# An antibody Fv against the helical face of a transcriptional regulator

The surface this antibody covers is mostly helical, with arginines set among small and hydrophobic side chains and a stretch of strand alongside. It belongs to a transcriptional regulator, and loops from both the heavy and light chains reach onto it. All structures here are predicted, and every outcome is computed at the modelled interface rather than measured.

Target sequence: MTAREVDELFAALADPTRRRVVQLLGEQPRRAGELARAAGVSAPVVSRHLRILLAAGVVTDERVAGDARLRVFRLRHESLVALQAWLDQVQAQWTEQLGAFKRHVEAGAARRGEPAASRAADEGEERP

Starting antibody: VH: QVQLQQSGPRLVRPSQTLSLTCAISGDSVSSESAVWSWIRQSPSRGLEWLGRTYYDSKWSNDYAVSVKSRITVNPDTSRNQFTLQLNSVTPEDTALYYCARMPDDIDSDELYYWGQGTLVTVSS VL: QSALTQPASVSGSPGQSITISCTGTSSDPGFAVFVTWYQQHPDKAPKVLLYYLDKRPSGVSSRFSGSKSGNTASLTISGLQAEDQADYHCSSEDDDTSYVFGGGTKLTVL

Co-folded model of the target and the binder:
């Protein structure tokens, strides 16, 4: 997932109405009219928000069997998984930085008493 | 096929009200799949969206900030048309005025439809 | 002063490809989603060429295509023809209830 794709997901979810739409679609698939009524906005407003969510890949739609003019919207699960994966990656990087800092501090303390493999502290970003 | 036919006076004096009508054939002004808009074009300001009316369980309007104190857009279901009223006009309101059908973006991939345009001159 | 920036003019020779840009001034995620391109010949109403950035209505030549990069949308006309000489406008939504247009671009076919 690219930085641009992440930026688009966050921009799509920054708006409270779009987040409310996502919550409503988390309960069940719905048509645009249902979403407009439940979110308390007009049809053009919900249409705008749905188009933004579609373009960002947060939601998807399907035509109703027997009436191709009617669209039913649902969450696109892959985008939510991708967002979770991005958050997990950031958290893992933060955990690694804390571990590298801890090893640096411990290597510094060990250096006053005995040499240690301070390569990890001084080169910590490069050690597996 | 949707067609939009405009009518209204072509000369309006300053401080008066500009009134234009857009008659619709091939669709209903109360269609929940459409938004009915007014747009104008002048050499100095280019294309400028003025406002819209639409039906979604009830009638609603949205207006451009630049004109919202002076503008009214009204549907007329009995005649299947919608109107523009712009109050207190000045020579800066001289423009080619268009009505347009814009689709409800989410339920349809229908085409945009424009009226033929009405050149309105505001002059004493 | 337009909310969307377009070059005042572009030119090209028959058979070439040309590109017209439309740059938004907002970080609104709706900008590129709702870009609509219009072609306008003298004394005629604008005609929609592309909507939702890159969707082409029935009856519009595949020589017209749309794209974006960042906050800039582009209309590309390939295989330029004499009848492509016209004014080109872009529009987008800048919030829930507002539409904005670019200042327009005059295309000259040499």
């Amino acid at each position: 997932m690219t930085a641009r794709e992440v930026d688009e997901l966050f921009a799509a979810l920054a708006d409270p109405t779009r987040r409310r739409v996502v919550q409503l679609l988390g309960e069940q698939p719905r048509r645009a009219g249902e979403l407009a009524r439940a979110a308390g906005v007009s049809a053009p407003v919900v249409s705008r928000h749905l188009r933004i969510l579609l373009a960002a890949g947060v939601v998807t739609d399907e035509r109703v069997a027997g009436d191709a003019r009617l669209r039913v919207f649902r969450l696109r699960h892959e985008s939510l998984v991708a967002l979770q994966a991005w958050l997990d990656q950031v958290q893992a990087q933060w955990t690694e930085q804390l571990g590298a800092f801890k090893r640096h501090v411990e290597a510094g303390a060990a250096r006053r008493g005995e040499p240690a493999a301070s390569r990890a502290a001084d080169e910590g970003e490069e050690r597996p | 096929q949707v067609q939009l036919q405009q009518s209204g006076p072509r000369l309006v004096r300053p401080s008066q009200t500009l009134s234009l009508t857009c008659a619709i054939s091939g669709d209903s002004v109360s269609s929940e799949s459409a938004v009915w808009s007014w747009i104008r074009q002048s050499p100095s300001r280019g294309l400028e969206w003025l406002g819209r009316t639409y039906y979604d369980s009830k009638w609603s309007n949205d207006y451009a900030v630049s004109v919202k104190s002076r503008i009214t857009v009204n549907p007329d279901t009995s005649r299947n048309q919608f109107t523009l009223q712009l109050n207190s006009v000045t020579p800066e309101d001289t423009a080619l005025y268009y009505c347009a059908r814009m689709p409800d973006d989410i339920d349809s991939d229908e085409l945009y439809y424009w009226g033929q345009g009405t050149l309105v001159t505001v002059s004493s | 002063q337009s909310a969307l920036t377009q070059p005042a003019s572009v030119s090209g020779s028959p058979g070439q490809s040309i590109t017209i840009s439309c740059t938004g001034t907002s970080s609104d995620p709706g900008f590129a989603v709702f870009v609509t391109w219009y072609q306008q010949h003298p004394d005629k109403a604008p005609k929609v060429l592309l909507y939702y950035l890159d969707k082409r209505p029935s009856g519009v030549s595949s020589r017209f295509s749309g794209s974006k990069s960042g906050n800039t949308a582009s209309l590309t006309i390939s295989g330029l023809q004499a009848e492509d000489q016209a004014d080109y406008h872009c529009s987008s939504e800048d919030d829930d209830t507002s539409y904005v247009f670019g200042g327009g671009t005059k295309l000259t076919v040499l």

Numbering runs sequentially along each chain. Antibody residues are marked heavy or light. Each candidate is made from, and compared with, the working design, meaning the best variant so far.

## Hydrophobic contacts of CDR-H3, CDR-H2 and CDR-L1

Heavy I106T, in CDR-H3, is expected to hurt. The isoleucine rests against target L50, R51 and F73, while its backbone hydrogen-bonds to target R71. With threonine, the prediction finds no reliable placement for the antibody. A smaller, more polar side chain probably covers this patch poorly.

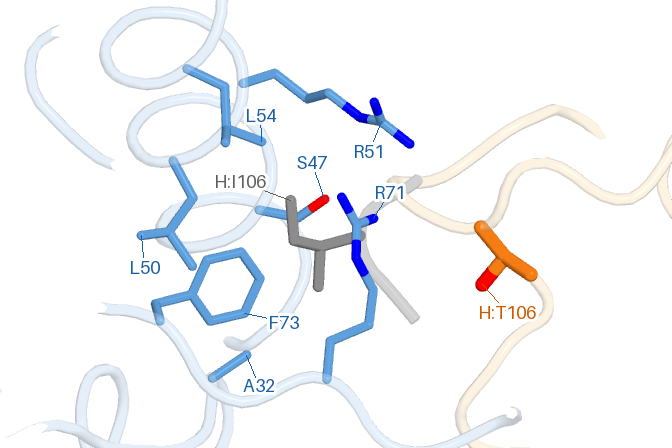
Heavy I106T is laid onto the earlier design's pose, with the old side chain gray, the new one orange and target residues, including L50, R51 and F73, blue. The close-ups each come from a single predicted structure, whose polar contacts are dashed; the text goes by what most predictions agree on, which may be fewer bonds.

In CDR-H2, heavy Y54N is also expected to hurt. The tyrosine lies against target P44, and the asparagine candidate yields no dependable complex. Aromatic rings pair well with proline, so losing that flat surface is a plausible cause.

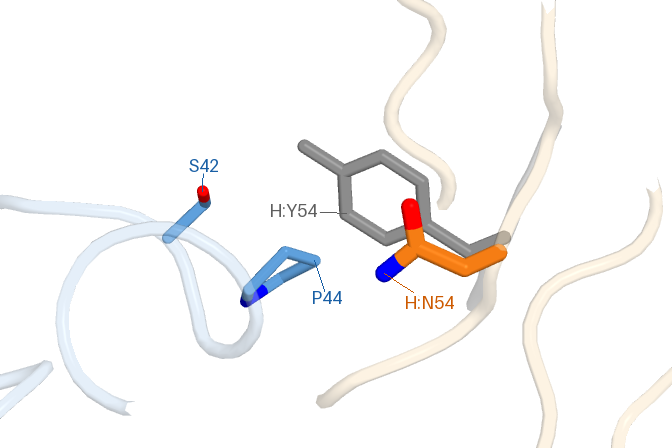
Heavy Y54N is overlaid on the earlier pose beside target S42 and P44.

Light P29T, in CDR-L1, is expected to hurt as well. Proline touches target A11 and I52, whereas threonine leaves the docking uncertain. The replacement may loosen the loop, besides bringing a hydroxyl to a nonpolar spot.

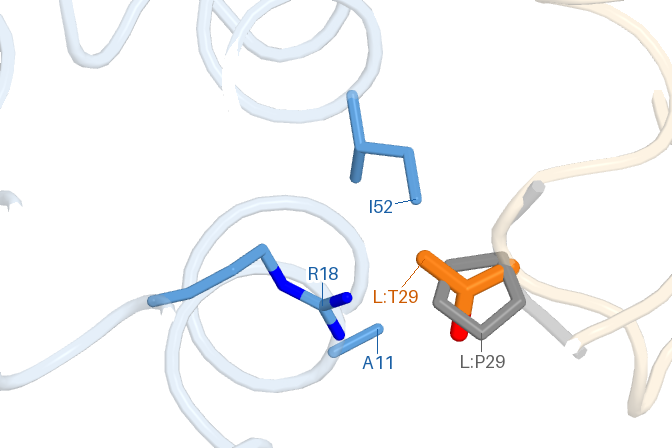
Light P29T is shown with target A11, R18 and I52.

Back in CDR-H3, the expectation for heavy I106Y is that it hurts. No convincing arrangement replaces the isoleucine's fit against target L50, R51 and F73. Taken with the threonine result, this suggests a site suited to a medium-sized, nonpolar side chain.

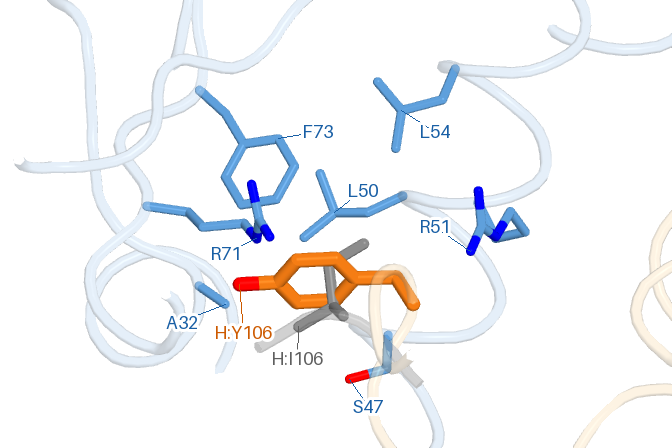
Heavy I106Y appears among target L50, R51, R71 and F73.

## Around target R48 and R51

The combination heavy D109L + light V33Y + light D95I is expected to hurt. In the working design, heavy D109 of CDR-H3 forms a salt bridge with target R51, light V33 of CDR-L1 leans on that arginine, and light D95 of CDR-L3 makes a backbone hydrogen bond to target R48. The candidate cannot be placed with confidence. Losing two acids near arginines may be responsible, but no single replacement can be blamed.

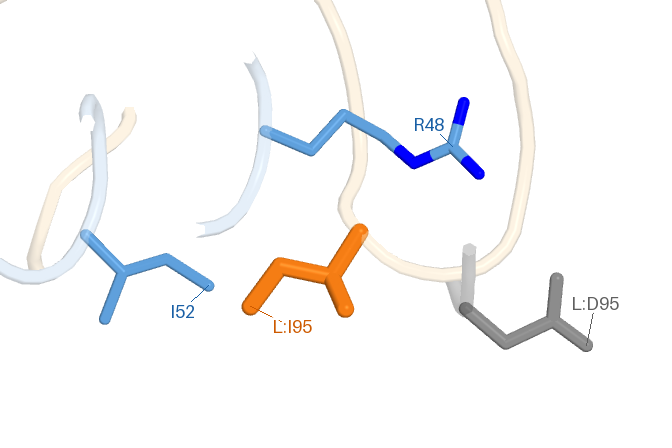
Light D95I, one of the three replacements, is shown with target R48 and I52.

Light D28G, in CDR-L1, is expected to hurt too. The aspartate forms a salt bridge with target R48, and with glycine the binding mode is unresolved. Both the missing charge and a more flexible backbone could contribute.

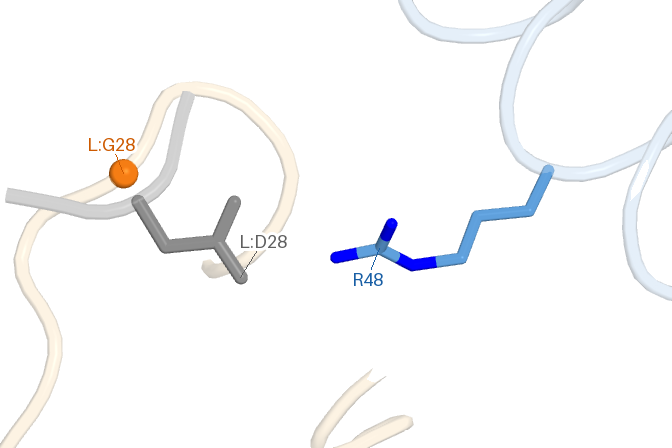
Light D28G is drawn beside target R48.

Reversing a charge in CDR-L3 with light D96R is expected to hurt. This aspartate touches target V45 and pairs with target R48. Arginine gives no trustworthy complex, probably because attraction turns into repulsion. The starting sequence remains the working design.

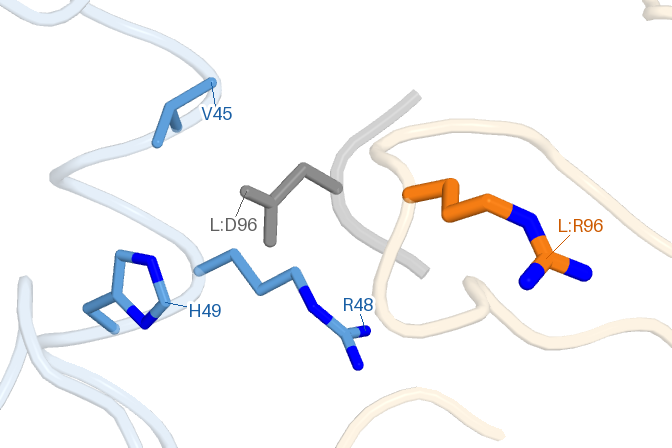
Light D96R appears with target V45, R48 and H49.

## CDR-L1 and the patch around target I52

Light F34L is expected to help. Leucine meets the same target residues as phenylalanine, R48, R51 and I52, so the contacts offer no clear explanation, though the smaller side chain may fit more easily. Elsewhere, heavy D107 gains salt bridges to target R63 and R71, light P29 loses its contact with target I52, and light D28 comes near the like-charged target D15. This candidate becomes the working design.

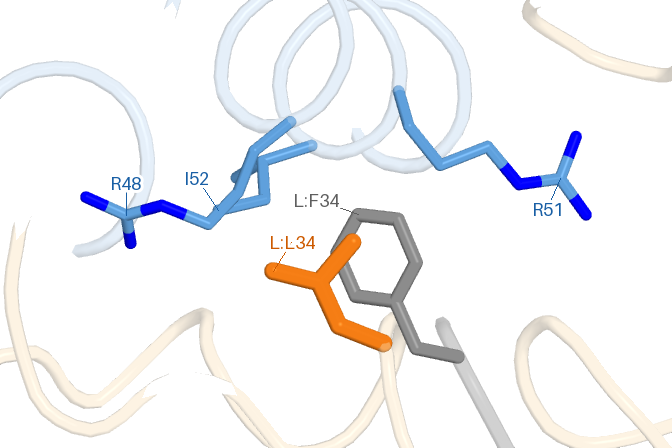
Light F34L is shown against target R48, R51 and I52.

In the same loop, light G30F is expected to help. Glycine only grazes target I52, while phenylalanine settles against target A11, A12, I52 and A56. The small alanines likely leave room for a ring to bury nonpolar surface. The two new salt bridges of heavy D107 disappear, as does the close approach of light D28 to target D15. The replacement is carried forward.

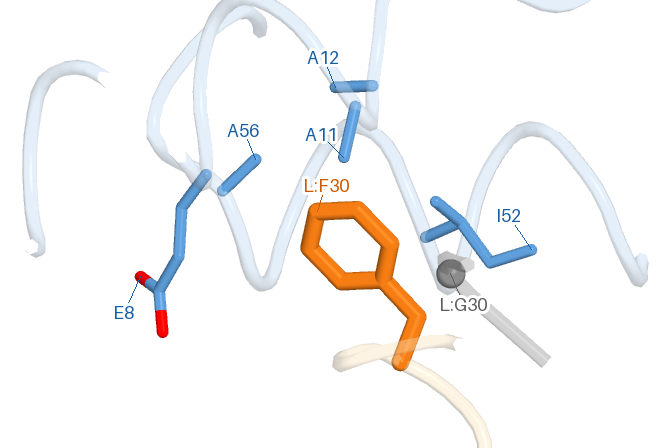
Light G30F appears with target E8, A11, A12, I52 and A56.

## From target P44 toward R48

Heavy D104A, in CDR-H3, is expected to help, and it joins the working design. Aspartate presses on target P44, whereas alanine just brushes target A43, P44 and S47. Heavy D56 also stops packing against target A43, and heavy I106 loses its backbone hydrogen bond to target R71. These contacts do not explain the gain. One possibility is that alanine avoids the cost of partly burying an unpaired charge.

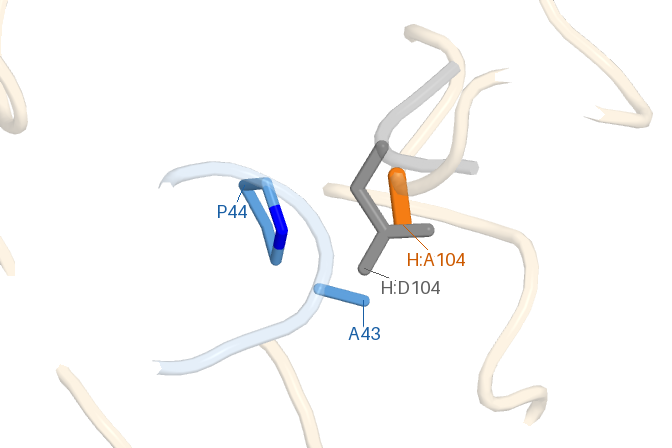
Heavy D104A is drawn next to target A43 and P44.

Together, heavy D56S + light E93D + light D94Y are expected to help. In CDR-H2, the serine keeps the aspartate's contact with target S42 and its hydrogen bond to the backbone of target A43. In CDR-L3, light D93 lies against target R48 as the glutamate did and adds a backbone hydrogen bond. Light Y94 bonds to that arginine through its backbone too, where the aspartate had hardly any contact.

Light D95 gives up its own bond to target R48, suggesting that the loop shifts its grip. Heavy D109 gains packing against target R51, and light P29 against target A11. All three replacements are kept, though their contributions cannot be separated.

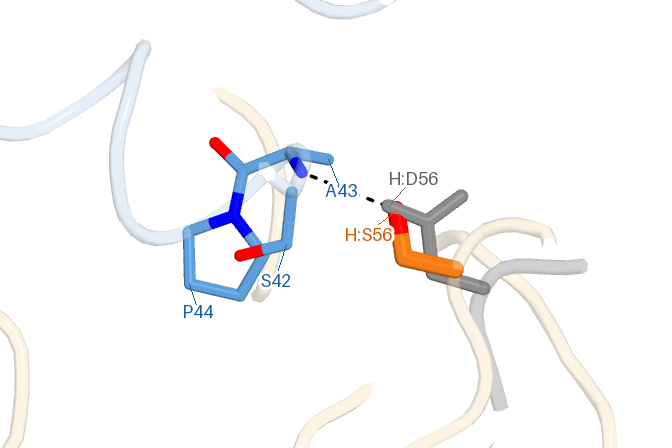
Heavy D56S is shown with target S42, A43 and P44.

## The light-chain rim

Light A32V + light D54N + light Y94A is expected to make little difference. The first two positions, in CDR-L1 and CDR-L2, have no consistent target contact before or after. The alanine at light 94 retains the backbone hydrogen bond to target R48, which suggests that the tyrosine ring is dispensable. Heavy D109 loses its packing against target R51, and the working design stays as it is.

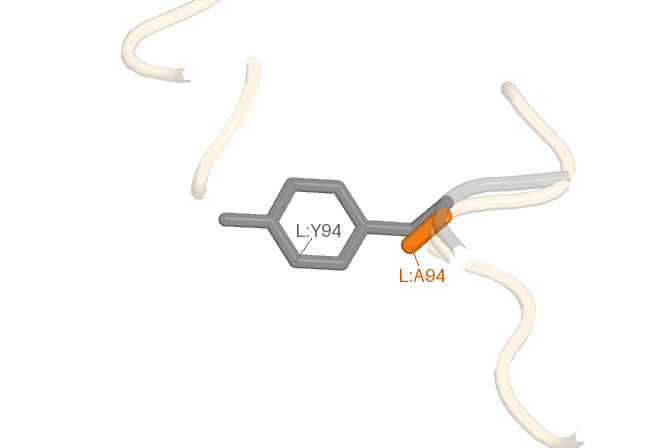
Light Y94A is shown with no target residue near enough to draw.

For light K55I, in CDR-L2, the expected effect is about neutral. Lysine sits near the like-charged target R51, which isoleucine only skims. Any relief from repulsion may be offset by heavy D109 again losing its packing on that arginine. The replacement is not adopted.

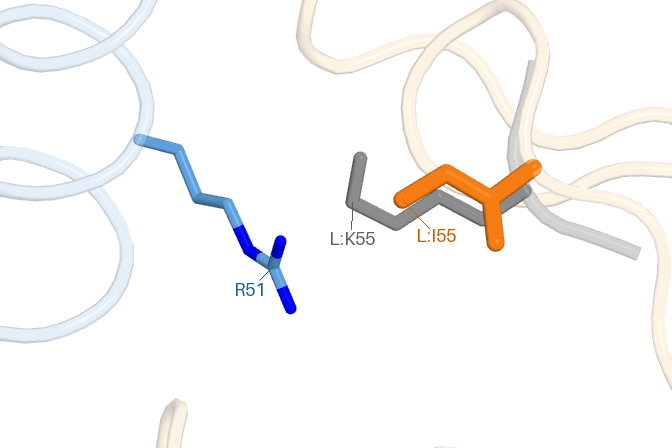
Light K55I appears beside target R51.

In CDR-L3, light D95Q is expected to hurt, so the aspartate stays. Both residues make only glancing contact with target R48, and light P29 gains a contact with target E8, leaving no obvious structural cause. The negative charge may attract the arginine even without a salt bridge.

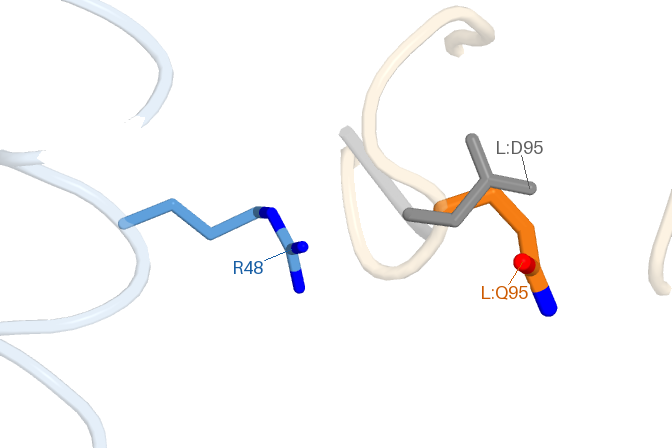
Light D95Q is drawn with target R48.

## The whole interface

The best design in the series carries heavy D56S + heavy D104A + light G30F + light F34L + light E93D + light D94Y. Its interface is modelled with confidence and is predicted to be far better than that of the start.

Final antibody: VH: QVQLQQSGPRLVRPSQTLSLTCAISGDSVSSESAVWSWIRQSPSRGLEWLGRTYYSSKWSNDYAVSVKSRITVNPDTSRNQFTLQLNSVTPEDTALYYCARMPADIDSDELYYWGQGTLVTVSS VL: QSALTQPASVSGSPGQSITISCTGTSSDPFFAVLVTWYQQHPDKAPKVLLYYLDKRPSGVSSRFSGSKSGNTASLTISGLQAEDQADYHCSSDYDDTSYVFGGGTKLTVL

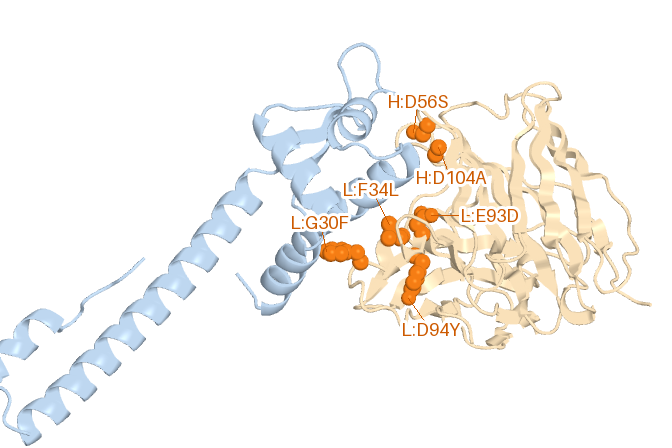
The whole final complex shows the target in pale blue and the antibody in pale orange, with side chains that differ from the start as orange spheres.

The predictions favor hydrophobic side chains matched in size to their patches: phenylalanine at light 30 over target A11, A12, I52 and A56, proline beside it at light 29, leucine at light 34, and isoleucine at heavy 106 against target R51, R71 and F73. Near target P44, they favor tyrosine at heavy 54 and a small, neutral residue at heavy 104.

They also favor acids around the arginines. Light D28 and D96 form salt bridges with target R48, the backbone at light 93 and 94 hydrogen-bonds to it, and aspartate is preferred nearby at light 95. Heavy D109 pairs with target R51, although no candidate tests it alone. By these predictions, a binder should avoid removing or reversing the charge at light 28, 95 or 96, putting small polar residues on the hydrophobic contacts, or placing a bulky tyrosine at heavy 106.